The starting design was a nanobody set against a bacterial NADH dehydrogenase subunit E, or possibly one domain of it, using all three CDRs and part of its framework.

Target sequence: MVELCVCIGSSCHIKGSFGVIQAFKQHIEEKSLQDKINFKSSFCMKQCSNAGVAVSVDNVIHQVSPDKAGEFFTAQVMPKV

Starting nanobody: EVQLVESGGRLVRTGGSLRLSCAASGRTDSIDIMGWFRQAPGKEREVVAAILWRSGTTWHADFVKGRFTISRDNAKNTVYLQMNSLKPEDTAVYYCAAVALTERGQLDIYWGQGTQVTVSS

The two are predicted to dock like this:
Amino acid sequence: MVELCVCIGSSCHIKGSFGVIQAFKQHIEEKSLQDKINFKSSFCMKQCSNAGVAVSVDNVIHQVSPDKAGEFFTAQVMPKV
Amino acid sequence: EVQLVESGGRLVRTGGSLRLSCAASGRTDSIDIMGWFRQAPGKEREVVAAILWRSGTTWHADFVKGRFTISRDNAKNTVYLQMNSLKPEDTAVYYCAAVALTERGQLDIYWGQGTQVTVSS
């Protein structure tokens, strides 16, 4: 089971976090991955800069732009499913 | 699991004020974020303001800063949107949203049914 976690710990990224969560949820539903992905949120204090939304895939941290969340899911999450 | 009910949307004049309310019920102890979105005809739904539920930290979109204020009442599990200096371009259906866990422990976004705000000139 893949651990997919989105950081929600900073006011500077709240809008981006909603976008990333929406995109990931849509992909999980479209591909029926609910039993293969453990989809969670966490607080991430170190990621309140402007690099993107912090996302962890099996404890490896990535920076994800909301407008590229679908590309990220396909490239980094799908191979591990 | 989480039910959201918006209220307070109505017709107001340009420059007017309005307060929206969103009451949460059900599994409210798993709520991480609550917020307001809006959708005008022919446009995509966009985030207006949000609040981190545990800390009370708020965020507002640039297009509403200085005019709209999100707040909460923890005792009532309710989030508010105070909207001041309203403009015709603020006309939209306003949706309450919450990020919380399903019974299976999966992250999901819950939506209210929406409340119409119309700003006339």

Numbering runs sequentially along each chain, with no antibody scheme. The binder's I33, F37, V99 and I109 gathered around target F18, on a helix, while CDR3's L107 lay along the target strand from F39 to S41. Every structure and binding outcome here was computed rather than measured.

## Candidate 1

The first mutations were R to S at position 54 in CDR2 and G to R at position 105 in CDR3. R54 had rested on target F43, while G105 had grazed target N38 and F39. Swapped into the starting design, the pair impaired predicted binding and was dropped. No reliable pose emerged to show which mutation was responsible.

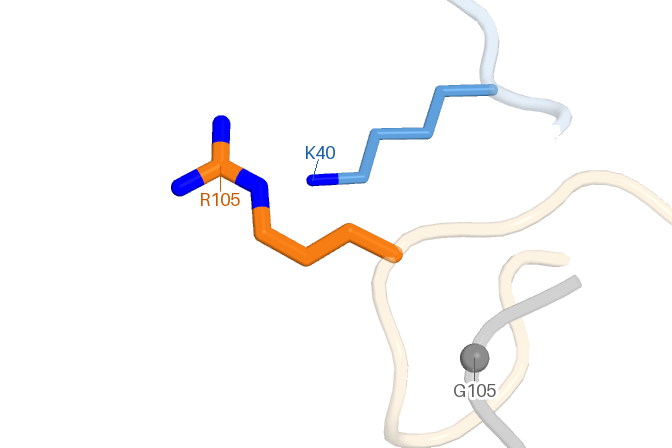
G to R at position 105, overlaid on the earlier pose near target K40, with the old residue gray, the new one orange and the target blue. Dashes in these pictures mark polar contacts in a single prediction; the text counts only contacts that most of the models share.

## Candidate 2

T to S at position 58 changed a CDR2 residue with no steady target contact. The predicted effect on binding was about neutral, so threonine stayed. Serine only brushed target S11, suggesting that the lost methyl group had contributed little.

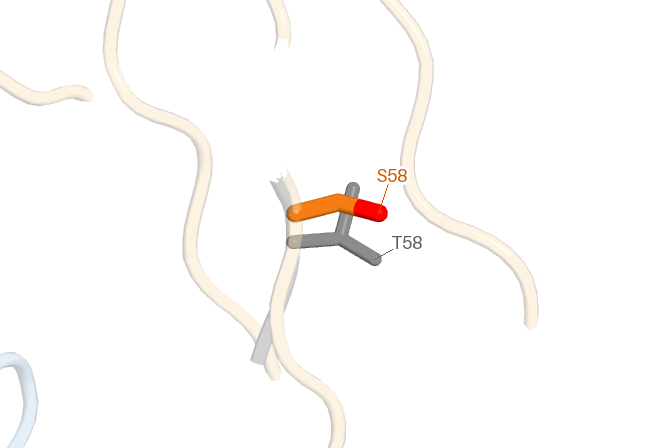
T to S at position 58, with no target residue near enough to draw.

## Candidate 3

I to W at position 33 in CDR1 came with W to D at position 59 in CDR2. I33 had touched target I8 and F18, and W59 target I14. In the modelled complex, this variant bound less favorably than the running best. Its placement was uncertain, but tryptophan may have crowded position 33, and aspartate would be a poor partner for a nonpolar side chain.

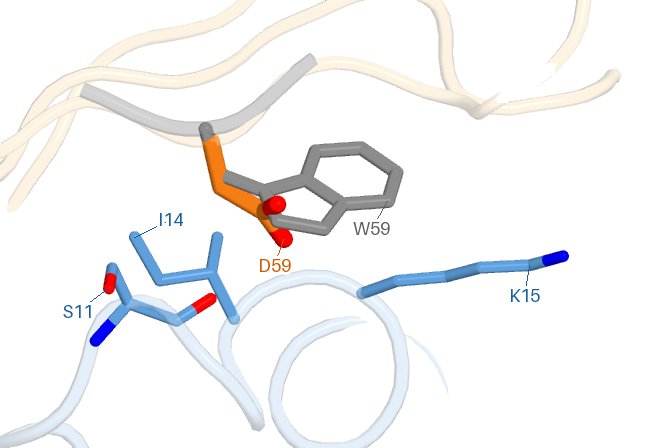
W to D at position 59, overlaid on the earlier pose near target S11, I14 and K15.

## Candidate 4

This candidate combined R to L at position 54 with L to V at position 107. R54 had contacted target F43, while L107 had packed against target I21, F39, K40 and S41, sharing a backbone hydrogen bond with F39. Together the mutations severely impaired predicted binding. There was no dependable pose, though the shorter valine might have failed to span the target's helix and strand.

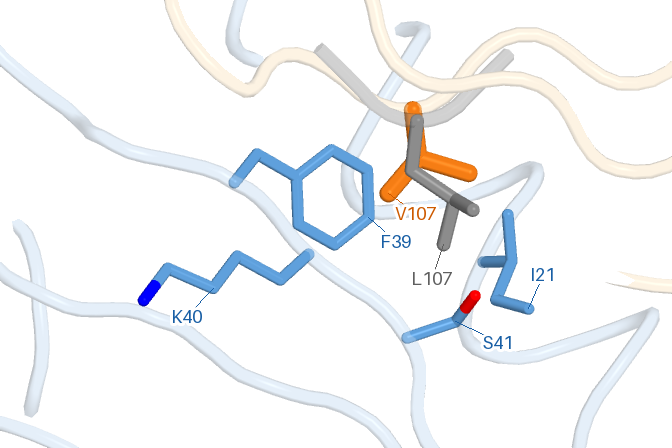
L to V at position 107, with target I21, F39, K40 and S41.

## Candidate 5

W to L at position 59 and L to R at position 107 replaced the residues lying on target I14 and along the target strand, respectively. The computed effect was strongly unfavorable, and the binder could not be placed with confidence. Both candidates that replaced L107 fared very badly, hinting that leucine mattered there, although neither changed it alone.

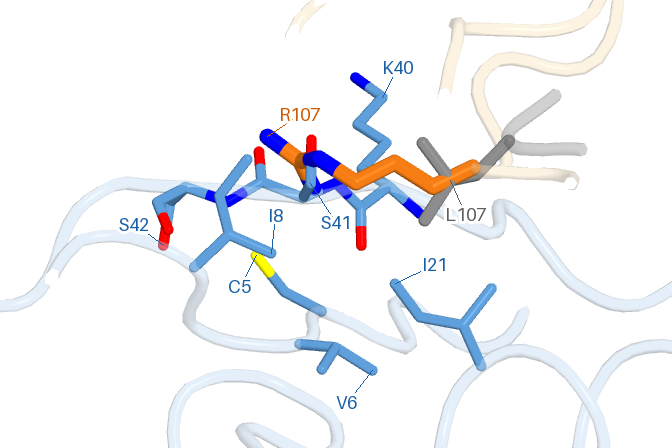
L to R at position 107, overlaid on the earlier pose near target residues including I8, I21, K40 and S41.

## Candidate 6

Next came D to Y at position 32 in CDR1 and V to L at position 99 in CDR3. D32 had touched target I8 and hydrogen-bonded to target S41, and V99 had met target F18 and I21. The variant was predicted to bind more favorably and became the running best.

Y32 hydrogen-bonded to the backbone of target I8 and packed against I8 and F43, while L99 lay on target F18. The pose also shifted. Binder F37 gained target Q22, binder V47 moved from target K15 to G19, and binder W59 reached target G16, while binder I33 and A50 lost target I8 and I14, respectively. An aromatic ring plausibly suited the nonpolar patch better than aspartate, but the mutations were not tested separately.

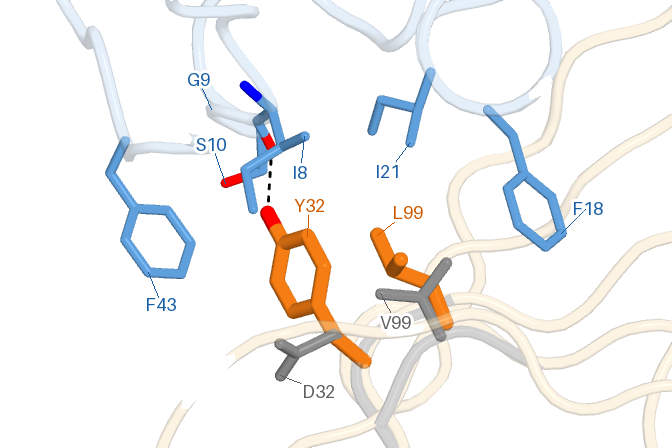
D to Y at position 32 and V to L at position 99, with the old binder overlaid on the new pose near target I8, F18, I21 and F43.

## Candidate 7

G to R at position 105 returned alone, at a site that now had no steady target contact. Swapped into the running best, it boosted predicted binding and was kept. Arginine made no lasting contact either, so the contacts did not explain the gain. The loss in candidate 1 may therefore have reflected the mutation at position 54 or the earlier pose.

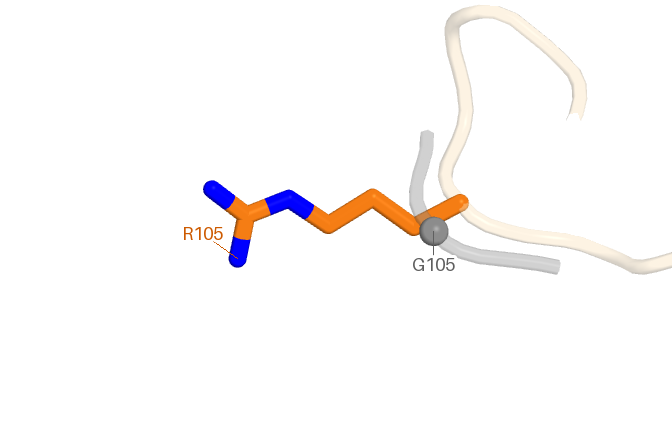
G to R at position 105, with no target residue close enough to show.

## Candidate 8

I to T at position 109 altered a CDR3 residue resting against target F18, Q22 and K25. The predicted effect was unfavorable. Threonine retained only F18, so the larger, nonpolar isoleucine probably covered this helix face better.

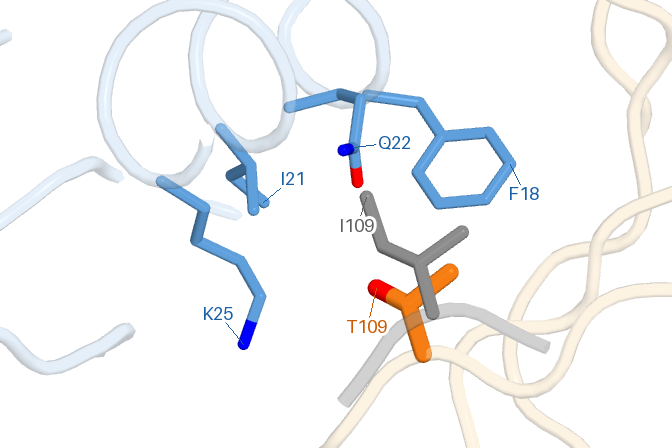
I to T at position 109, with target F18, I21, Q22 and K25.

## Candidate 9

D to E at position 108 lengthened a CDR3 side chain that had formed a salt bridge with target K25. The modelled variant bound about as favorably as the running best and was not adopted. Glutamate had no steady contact, but binder L101 picked up target I8 and F43, and binder L107 picked up target I21. Either that packing compensated or the bridge had been worth little.

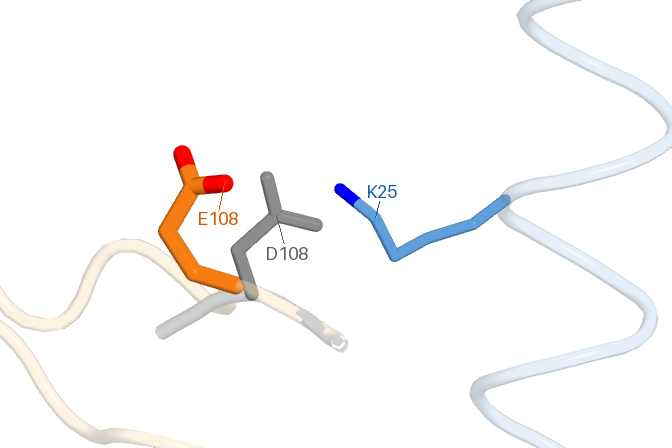
D to E at position 108, with target K25.

## Candidate 10

Y to L at position 32 was paired with L to I at position 52 in CDR2. Y32 had engaged target I8 and F43, and L52 had touched target S10 and H13, with a backbone hydrogen bond to H13. The pair weakened predicted binding. L32 merely grazed I8, losing tyrosine's hydrogen bond and its F43 contact, while I52 kept the packing but lost the bond to H13. Either loss could have been responsible.

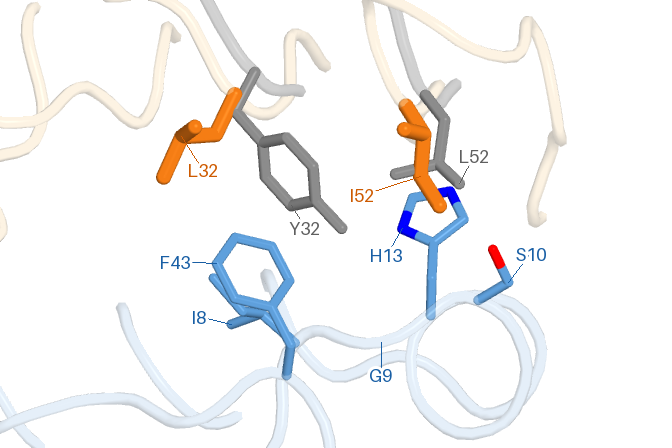
Y to L at position 32 and L to I at position 52, with target I8, S10, H13 and F43.

## Candidate 11

G to L at position 35 in CDR1 accompanied A to D at position 97 in CDR3. G35 had lightly touched target F18, and A97 had packed against it. The computed effect was strongly unfavorable, with no trustworthy pose. Added bulk or a buried charge beside that ring could each have disrupted the interface.

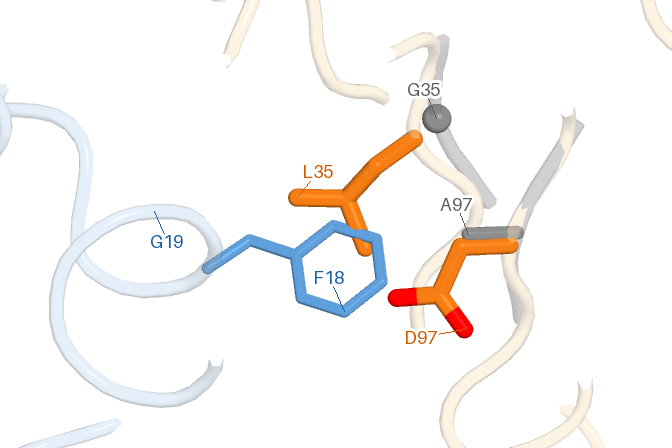
G to L at position 35 and A to D at position 97, overlaid on the earlier pose near target F18 and G19.

## Candidate 12

Here the mutations were L to F at position 52, which had contacted target S10 and H13, and L to D at position 99, which by now lay on target F18 and I21. The variant was predicted to bind far less favorably than the running best. No clear pose resulted. Aspartate beside F18 was again a suspect, since burying a charge is costly, but phenylalanine may also have been too large.

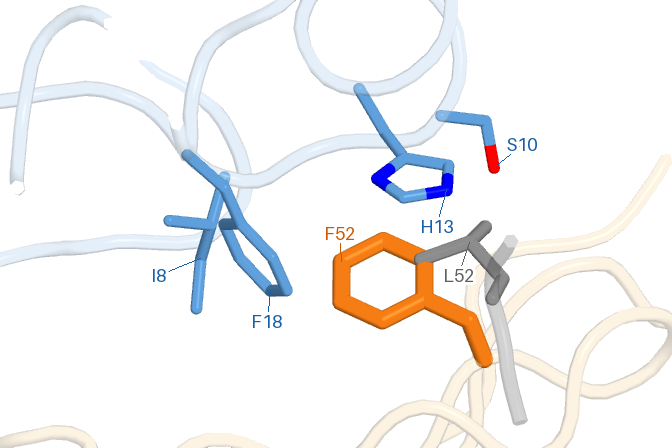
L to F at position 52, with target I8, S10, H13 and F18.

## Candidate 13

A to G at position 50 and I to T at position 51 changed neighbors in CDR2. A50 had sat against target F18, and I51 had skimmed target H13. Introduced into the running best, they impaired predicted binding. Both new residues only brushed H13, although binder W59 gained a hydrogen bond to the backbone of target I14. Losing alanine's contact with F18, or loosening CDR2, may have outweighed that bond.

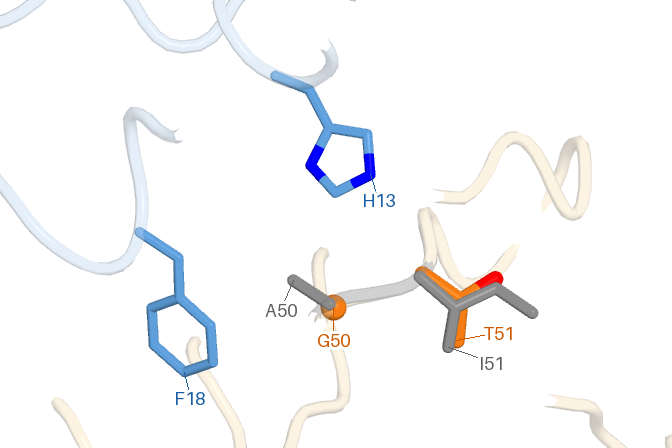
A to G at position 50 and I to T at position 51, with target H13 and F18.

## Candidate 14

T to L at position 57 in CDR2 came with A to S at position 100 in CDR3. T57 had packed against target H13 and made a backbone hydrogen bond to it, while A100 had no steady contact. The predicted effect was favorable, and both were carried forward.

L57 kept the H13 interactions and added target S10 and I14, while S100 stayed off the target. Binder L101 gained target I8, and binder L107 gained target I21 and a backbone hydrogen bond to target K25, as binder D108 lost its salt bridge. Leucine's wider coverage was a plausible cause, though serine may have helped rearrange CDR3.

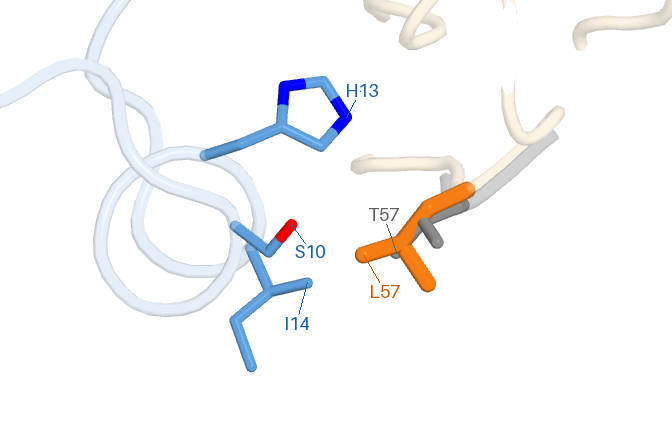
T to L at position 57, with target S10, H13 and I14.

## Candidate 15

M to V at position 34 in CDR1 was combined with T to E at position 58. M34 had only grazed target F18, and T58 target H13 and I14. In the modelled complex, the variant bound more favorably and became the running best. The new residues touched just as lightly, while binder L52 lost target S10 and binder L107 lost target I21, leaving the gain unexplained by contacts.

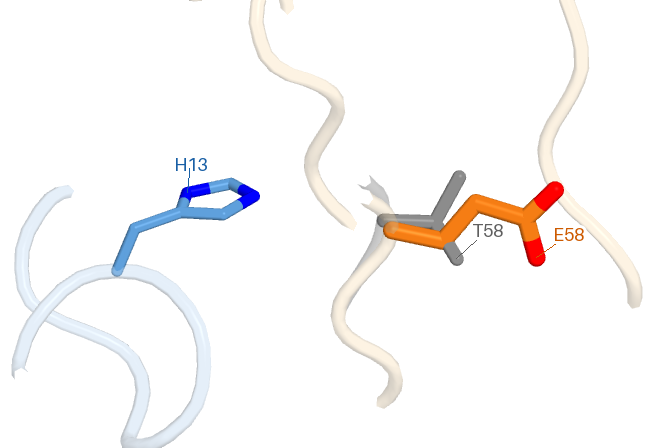
T to E at position 58, with target H13.

## Candidate 16

L to I at position 52 was tried with L to T at position 57. L52 had rested on target H13, and L57 on target S10, H13 and I14. The pair reduced predicted binding. I52 touched S10 and H13, whereas T57 kept only its H13 interactions. That fitted a benefit from leucine at 57, but isoleucine at 52 had also appeared in an earlier losing pair.

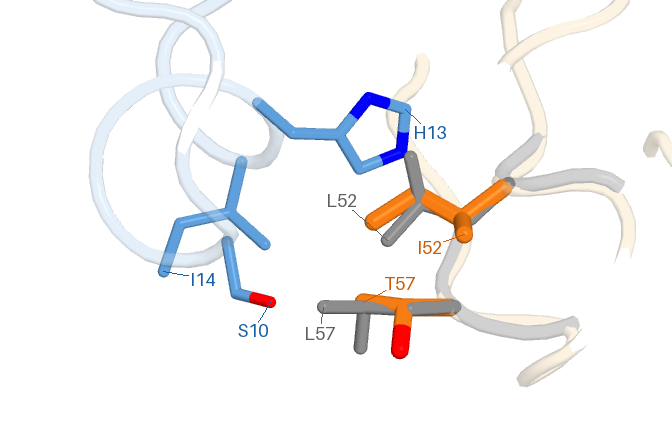
L to I at position 52 and L to T at position 57, with target S10, H13 and I14.

## The overall best and what the target wants

Candidate 15 was the best design, predicted to bind far better than the start, with a confidently modelled interface. It carried Y32, V34, L57, E58, L99, S100 and R105.

Final sequence: EVQLVESGGRLVRTGGSLRLSCAASGRTDSIYIVGWFRQAPGKEREVVAAILWRSGLEWHADFVKGRFTISRDNAKNTVYLQMNSLKPEDTAVYYCAALSLTERRQLDIYWGQGTQVTVSS

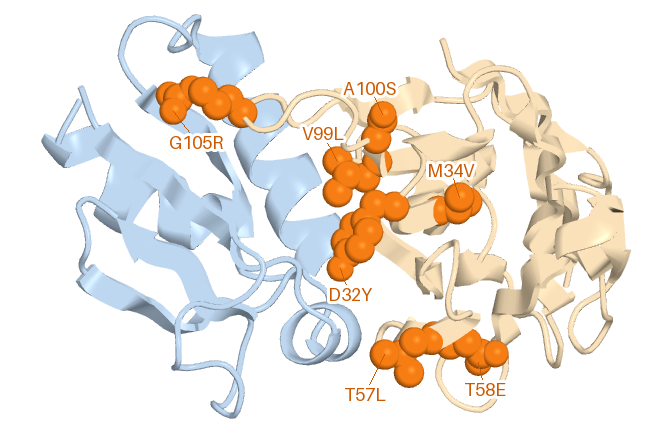
The final complex, with the target pale blue, the binder pale orange and the mutated side chains as orange spheres.

The predictions favored a nonpolar enclosure for target F18, built from binder I33, F37, A50, A97, L99 and I109. Beside it, they favored tyrosine at 32, which joined binder L101 on target I8 and F43. Large hydrophobic residues at 52, 57 and 59 covered the region around target H13 and I14, and leucine at 107 followed the target strand. Most of these preferences were inferred from contacts and paired mutations. Only isoleucine over threonine at 109 and the unexplained benefit of arginine at 105 were isolated.

Designs fared worse in the predictions when they put aspartate or much more bulk beside target F18, trimmed the side chains covering it, or replaced binder W59 or L107. Added charge was tolerated at the peripheral positions 58 and 105, and the salt bridge to target K25 appeared dispensable.